# Minibinder design against quinol monooxygenase YgiN

The target is quinol monooxygenase YgiN from Actinomycetes.

Target sequence: MILITVKFPIREDRLAQWRELSRFYVDAVTAEPGNVFFEFSESVDEPNTFVCIEGFRDGAAGAAHMQQPHVERFMSEMPDIVAAQPQIIYVDTEEVTGFGPMGEIQPRPGPERV

Starting binder sequence: SAKDYSDEEVEELVNYIANSLAEGKAEEITVNLSPDAAEKVIKLLKGLVKFYEMYGPHNKKKYKAAKTALAQAEAALGKGEVTFKNV

Predicted structure:
Amino acid sequence: MILITVKFPIREDRLAQWRELSRFYVDAVTAEPGNVFFEFSESVDEPNTFVCIEGFRDGAAGAAHMQQPHVERFMSEMPDIVAAQPQIIYVDTEEVTGFGPMGEIQPRPGPERV
Amino acid sequence: SAKDYSDEEVEELVNYIANSLAEGKAEEITVNLSPDAAEKVIKLLKGLVKFYEMYGPHNKKKYKAAKTALAQAEAALGKGEVTFKNV
Repeated sequence: MILITVKFPIREDRLAQWRELSRFYVDAVTAEPGNVFFEFSESVDEPNTFVCIEGFRDGAAGAAHMQQPHVERFMSEMPDIVAAQPQIIYVDTEEVTGFGPMGEIQPRPGPERV
Repeated sequence: SAKDYSDEEVEELVNYIANSLAEGKAEEITVNLSPDAAEKVIKLLKGLVKFYEMYGPHNKKKYKAAKTALAQAEAALGKGEVTFKNV
């Protein structure tokens, strides 16, 4: 699996454009057959920084992703939206297949049924 | 003789070639591709080069392998037979 994480620092005056573009992009990428997961989250520590986590099955899935028109749109609009150059980590490994349960933490049972 | 590949078979072939070259395997991979299959293989290899190029030195071996495979596929275009090899 190919595991990617990216930090996108967003210009404060472009947050509305970012929210529209990011909604569109998540919907488009998660519809790709080769996408395992794709998600944006706002950083607790860095205001207006959005962290992307994404998984692709393999290199061919990544190749197909790069050919999509929604990728072209995202890459063309982001230079006007980012406050700084995004930071990226890339991992290609056969040792993982995606998210799994964290055994160290279990939710407490809800209130007793009425 | 030249073979038609399904989209899934083309993906499997491209992954196999790129991974084998990136691992430094000495074995050559020879395939016979129909014109349609060759076009699909080249298209995916171009996408793969762009994908690994995005990540720069983090995937140096995979990037080099994809570029090598693309050059070999393009050089064999119209010949039916393609041999993929390191260097």

All structures and binding effects here are computed rather than measured, and they may be mistaken.

## Binder positions 55 and 15

Tyr55→Leu, in binder helix 2, gives what is predicted to be a far better binder than the starting design. With tyrosine here, the binder cannot be placed on the target with confidence. With leucine, a defined complex appears, and Leu55 rests against Ile4 and Tyr90 on the target's strands. A compact nonpolar side chain seems to fit where the longer, hydroxyl-tipped ring does not. This variant becomes the current lead.

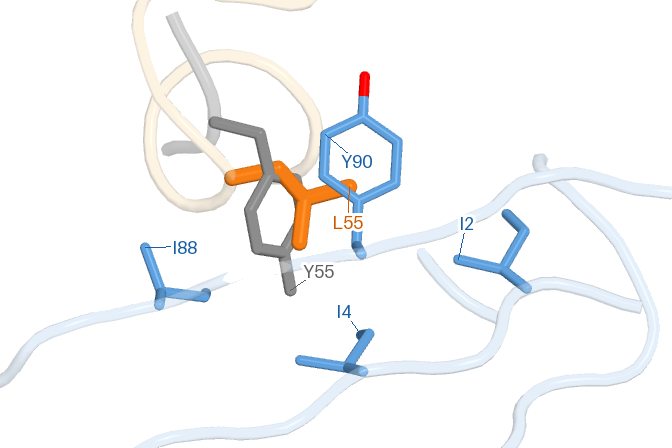
Tyr55→Leu, with the old side chain in gray, the new one in orange, and target Ile2, Ile4, Ile88 and Tyr90 in blue. These views use one predicted model apiece and draw its polar contacts as dashes; the text counts only contacts that most of the models share.

With Asn15→Glu in helix 1, the binder is expected to bind less avidly than the current lead. Asn15 lies against target Asp58 and Ala60, hydrogen bonding to Asp58 and to the backbone of Ala60. Glutamate still touches Asp58, but in this variant it loses those bonds and brings a negative charge close to the aspartate, which probably adds repulsion. The lead keeps Asn15.

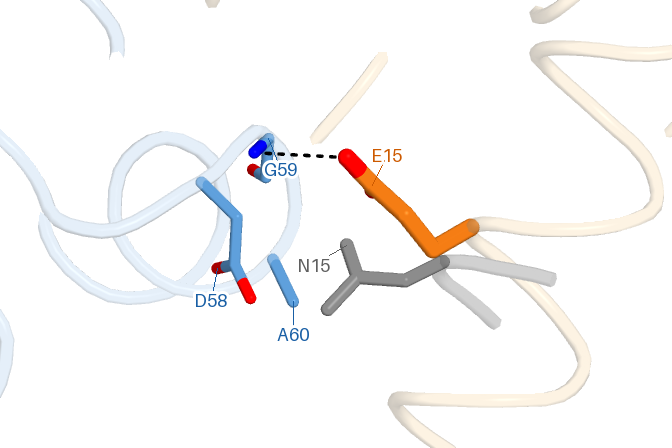
Asn15→Glu beside target Asp58, Gly59 and Ala60.

Carrying Leu55→Ser, the binder is predicted to be far weaker than the current lead. Serine still meets target Tyr90 but no longer reaches Ile4. Binder Phe51 and Tyr52 also come into contact with Tyr90, apparently without making up for the lost nonpolar bulk. Leu55 stays.

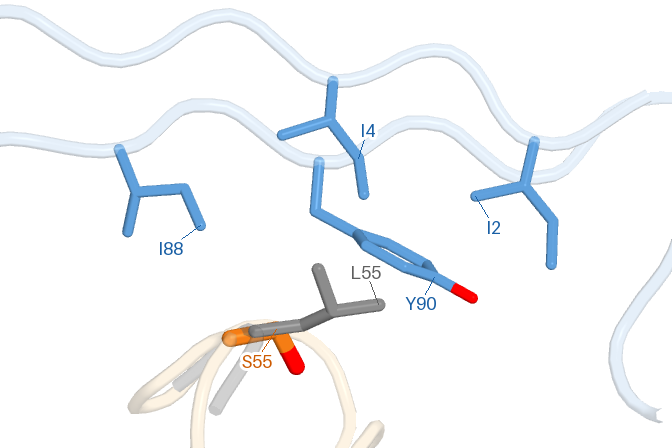
Leu55→Ser with target Ile2, Ile4, Ile88 and Tyr90.

## Helix 2 along the target's helix and strands

The Lys43→Gly change in the binder leaves predicted affinity about where it is. Lys43 leans on target Gln67 and hydrogen bonds to it through the binder backbone. Glycine gives up the packing but keeps the bond, which suggests that the lysine side chain contributes little. The current lead is unchanged.

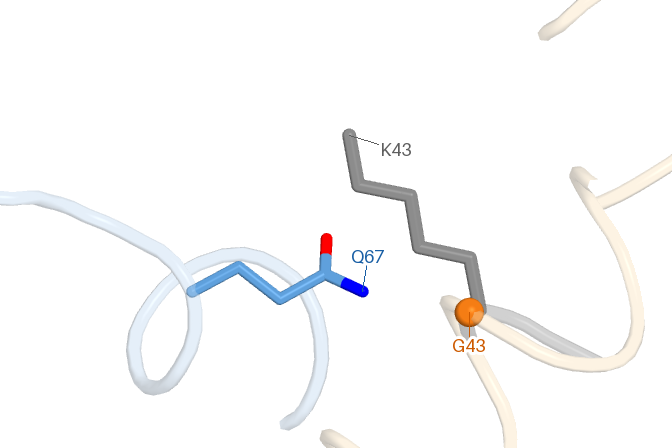
Lys43→Gly next to target Gln67.

Leu44→Val, one residue along the binder, is computed to be a neutral change. Leucine covers Ala63 and Ala64 on the target's helix, whereas the shorter valine only grazes Ala63 and Gln67. This spot appears to tolerate looser packing from a smaller nonpolar side chain. The change is not carried forward.

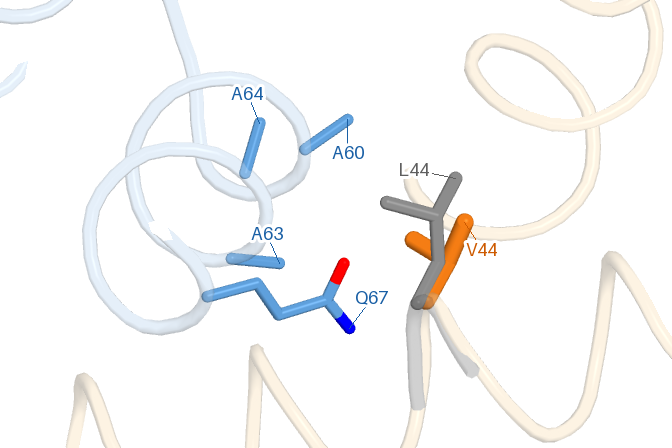
Leu44→Val facing target Ala60, Ala63, Ala64 and Gln67.

With Gly47→Ala + Lys50→Tyr + Leu55→Tyr, the binder is expected to hold the target far less avidly. In the current lead, Gly47 skims target Ala63, Met66 and Gln67, Lys50 lies on target Met66, and Leu55 meets target Ile4 and Tyr90. The variant has no reliable bound arrangement. Tyr55 is a plausible cause, since the starting design shares both the residue and the problem, but the three changes are not separated here. None is kept.

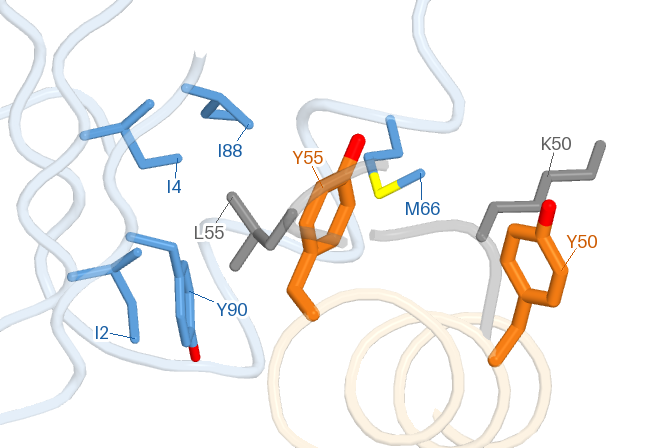
Leu55→Tyr + Lys50→Tyr with target Ile2, Ile4, Met66, Ile88 and Tyr90.

Carrying Leu55→Ala, the binder is modelled as much weaker than the current lead. Alanine behaves like serine: it retains target Tyr90 and loses Ile4, while binder Phe51 and Tyr52 settle against Tyr90. Because alanine is nonpolar, the shared problem is probably insufficient reach more than polarity. The lead retains leucine.

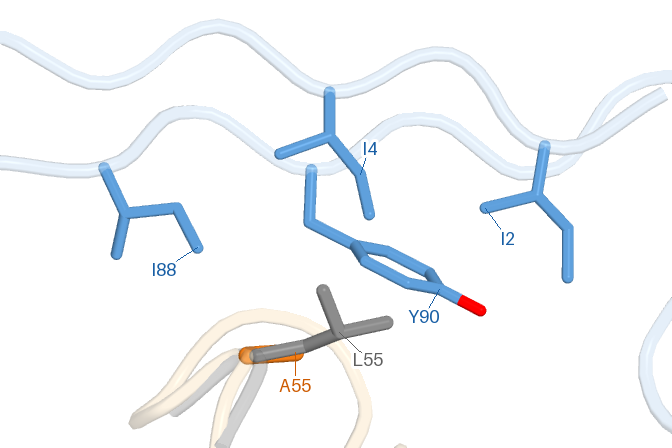
Leu55→Ala near target Ile2, Ile4, Ile88 and Tyr90.

The Leu48→Val change in helix 2 severely compromises predicted affinity. Leu48 sits on target Gly59 and Ala63, while valine only brushes these and Ala60. Such small residues offer little side chain of their own, so the binder probably has to supply the reach.

The effects also spread. Binder Asn15 loses its packing against target Ala60, and binder Lys43 lets go of target Gln67. New contacts from binder Leu44, Tyr52 and His58 to target Ala60, Asp92 and Tyr90, respectively, do not appear to compensate. Leu48 stays.

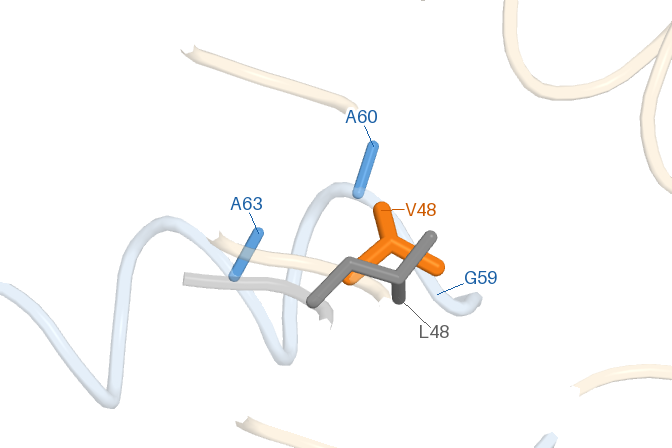
Leu48→Val over target Gly59, Ala60 and Ala63.

Leu48→Gln, at the same binder position, is predicted to make a far worse binder. The fit against target Gly59 and Ala63 gives way to a complex too uncertain to interpret. Glutamine has the length that valine lacks, but its amide is probably costly to bury against this flat patch. The current lead stands.

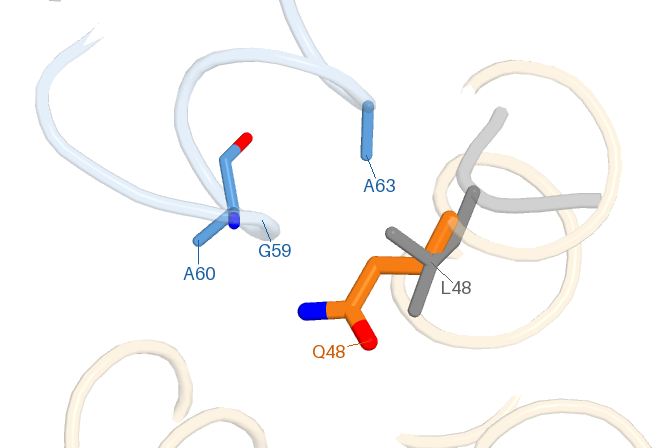
Leu48→Gln with target Gly59, Ala60 and Ala63.

## Helices 1 and 2 across the target surface

With Glu11→Ile + Phe51→Met + Leu55→Asp, the binder is expected to bind much less avidly. In the current lead, Glu11 on helix 1 touches target Ala60, and Phe51 nestles among target Ile2, Ile4, Phe56, Gly62 and Met66. The variant cannot be positioned reliably. Putting a charge where Leu55 meets target Ile4 and Tyr90 could be costly, as could losing the aromatic ring, but no single change can be blamed. All three are dropped.

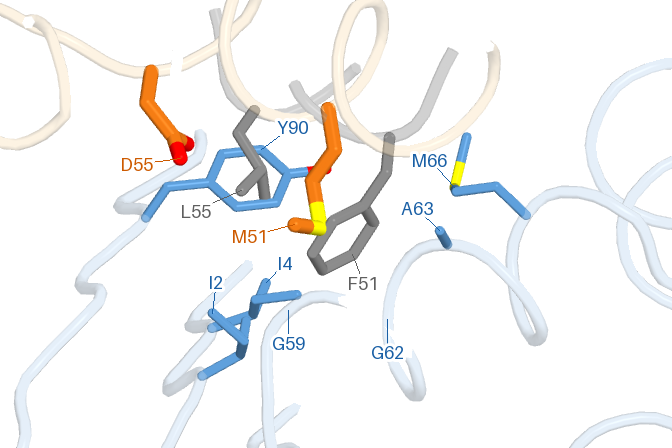
Phe51→Met + Leu55→Asp among target Ile2, Ile4, Gly59, Gly62, Ala63, Met66 and Tyr90.

Carrying Lys50→Arg, the binder is predicted to be about as strong as the current lead. Arginine preserves the packing against target Met66 and adds a hydrogen bond to its backbone and a salt bridge to target Glu72. Binder His58 also gains contact with target Tyr90. The added contacts do not explain the flat result, though competition from water may offset the polar ones. Lys50 remains.

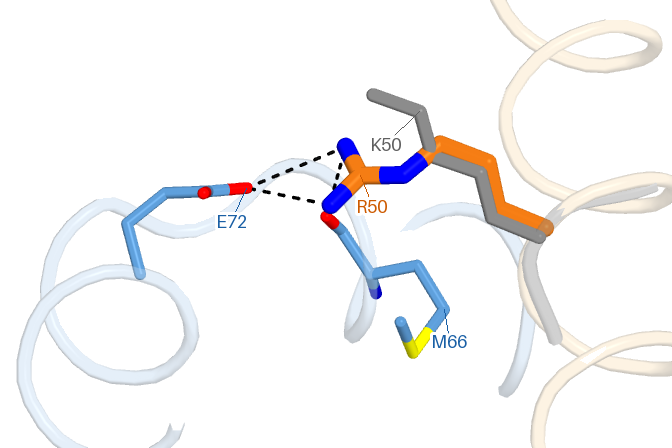
Lys50→Arg alongside target Met66 and Glu72.

The Leu55→Ile change lowers the binder's computed affinity. Isoleucine keeps target Ile4 and Tyr90 and even reaches Ile88, so the contacts alone do not account for the loss. Its branch next to the backbone may suit helix 2 less well, or may alter how snugly it fits. The current lead keeps Leu55.

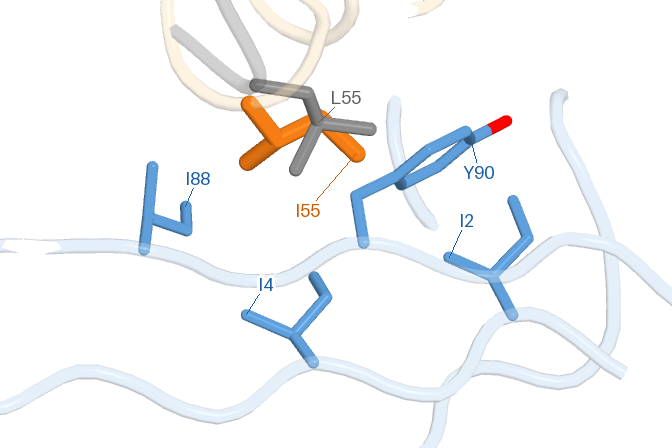
Leu55→Ile beside target Ile2, Ile4, Ile88 and Tyr90.

Asn15→Val, back in helix 1, yields a worse binder by prediction. Valine touches target Ala60 but loses Asp58, and its side chain cannot form the hydrogen bonds that asparagine makes with them. The start of this target helix appears to prefer a polar partner. The change is set aside.

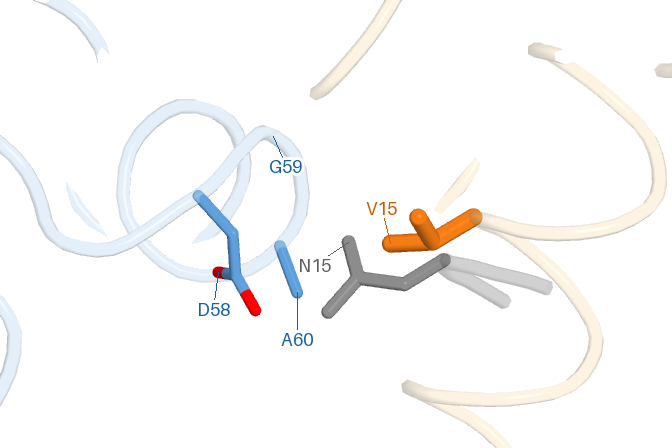
Asn15→Val near target Asp58, Gly59 and Ala60.

With Phe51→Leu, the binder is expected to grip the target less tightly. Leucine keeps Gly62 and Met66 on the target's helix but loses target Ile2, Ile4 and Phe56. The phenyl ring seems large enough to bridge helix and strands, whereas leucine reaches only the helix. A new hydrogen bond from binder Tyr52 to target Asp92 apparently falls short of replacing this packing, and Phe51 stays.

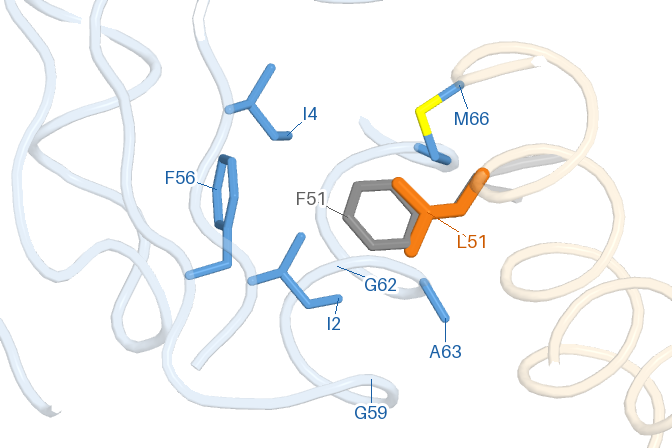
Phe51→Leu among target Ile2, Ile4, Phe56, Gly59, Gly62, Ala63 and Met66.

Carrying Leu44→Gly, the binder is modelled as weaker than the current lead. Packing against target Ala63 and Ala64 shrinks to glancing contact with Ala63 and Gln67. Valine shows the same pattern at no evident cost, so the difference may lie in glycine's flexibility, which tends to destabilize helices, or its complete lack of nonpolar bulk. Leu44 is retained.

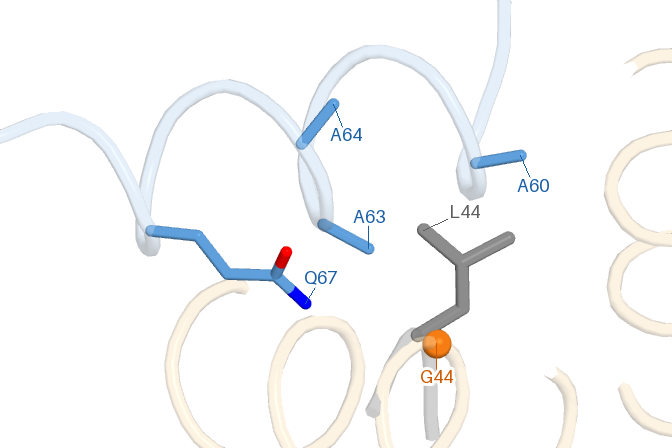
Leu44→Gly facing target Ala60, Ala63, Ala64 and Gln67.

## The loop after helix 2 and the helical face

The Pro57→Ala change, in the binder loop after helix 2, boosts predicted affinity. Proline has no consistent contact with the target, and alanine only just reaches target Tyr90, while binder Asn59 loses its hydrogen bond to that residue. These contacts do not explain the gain. Removing proline's backbone constraint may let the loop settle more comfortably. This variant, with Leu55 and Ala57, becomes the current lead.

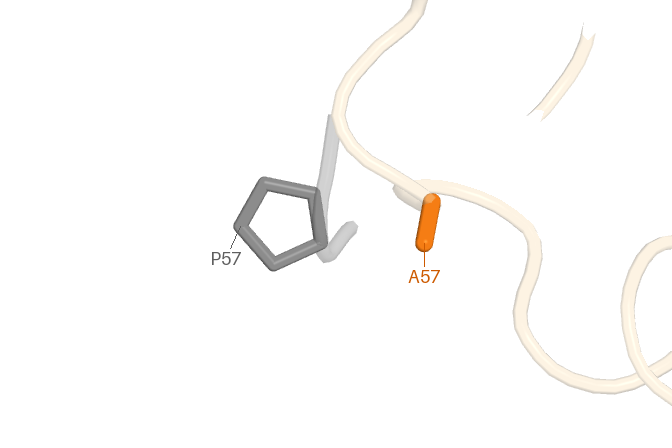
Pro57→Ala, with no target residue near enough to be drawn.

Leu44→Gln + Leu48→Ser + His58→Gln is predicted to make a far worse binder than the current lead. Gln44 trades packing on target Ala63 and Ala64 for hydrogen bonds to target Gln67 and the Ala60 backbone. Ser48 scarcely reaches target Ala63, and Gln58 loses the histidine's contact with target Tyr90. Binder Asn15 also stops packing against target Asp58, and binder Lys43 loses its backbone bond to Gln67. The result fits the earlier sensitivity of position 48, although the other changes may contribute. None is adopted.

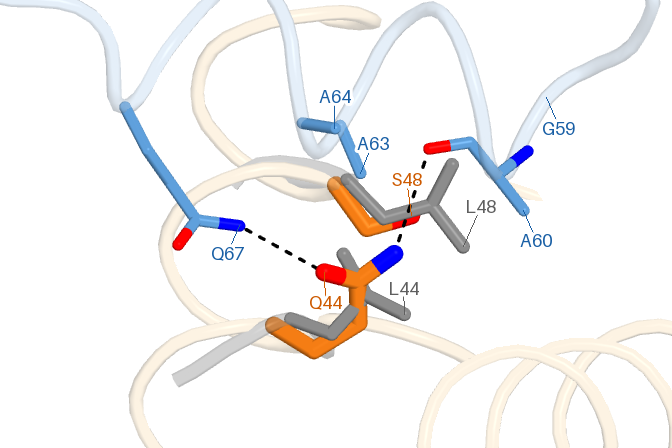
Leu44→Gln + Leu48→Ser with target Gly59, Ala60, Ala63, Ala64 and Gln67.

With Asn15→Glu + Ala38→Glu + Gly47→Ala, the binder is expected to bind more avidly than the current lead. Ala47 rests on target Ala63 and Gln67, which glycine only skims, so its methyl group may fill a gap while steadying helix 2. Glu15 sits near the like charge of target Asp58 and lacks asparagine's bond to it, but hydrogen bonds to the backbone of target Gly59 and Ala60. Exposed backbone amides at the start of a helix often suit a carboxylate. Binder position 38 makes no lasting target contact before or after.

Some packing is lost, between binder Glu11, Lys43 and Phe51 and target Ala60, Gln67 and Phe56, respectively. Asn15→Glu alone is unfavorable in an earlier lead and the other two changes are never tested singly, so the gain belongs to the combination. All three are carried forward.

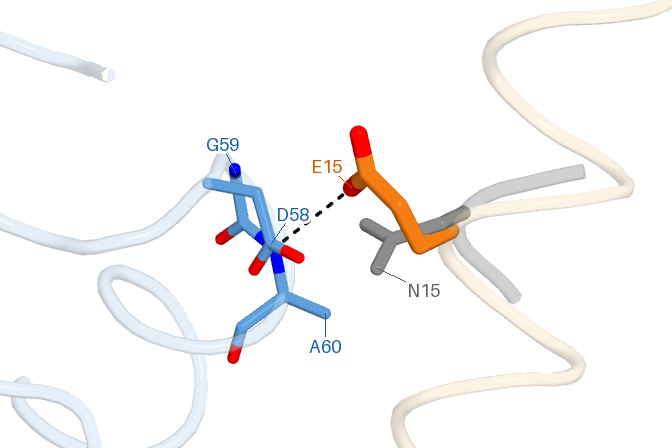
Asn15→Glu with target Asp58, Gly59 and Ala60.

## The whole interface

The best design overall carries Asn15→Glu + Ala38→Glu + Gly47→Ala + Tyr55→Leu + Pro57→Ala. It is predicted to bind far better than the starting design, and its interface is modelled with confidence.

Final binder sequence: SAKDYSDEEVEELVEYIANSLAEGKAEEITVNLSPDAEEKVIKLLKALVKFYEMLGAHNKKKYKAAKTALAQAEAALGKGEVTFKNV

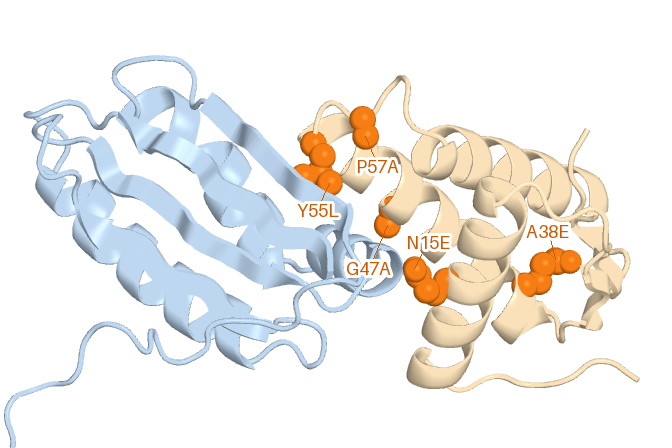
The final complex, with the target in pale blue, the binder in pale orange, and side chains that differ from the start as orange spheres.

The predictions favor a nonpolar face on binder helix 2 that spans the target's helix and strands. Its core is leucine at 48 against target Gly59 and Ala63, phenylalanine at 51 among target Ile2, Ile4, Gly62 and Met66, and leucine at 55 on target Ile4 and Tyr90. Size and shape seem to matter here, since even conservative replacements lower predicted affinity.

The edges appear more forgiving: binder position 44 accepts leucine or valine, 50 accepts lysine or arginine, and 43 can do without its side chain. The predictions prefer alanine to proline at 57. At 15 they favor a side chain that hydrogen bonds to the target backbone around Ala60, either asparagine or, together with Glu38 and Ala47, glutamate. In the final model, binder Met54 also lies on target Met66, and binder Glu11 and Lys62 form salt bridges with target Arg57 and Asp92, respectively, though no variant isolates their value.

The predictions argue against small residues, isoleucine or tyrosine at binder position 55, shorter or polar residues at 48, leucine in place of the ring at 51, glycine at 44 and valine at 15. Above all, they favor preserving the central nonpolar packing over exchanging it for extra hydrogen bonds at the edge.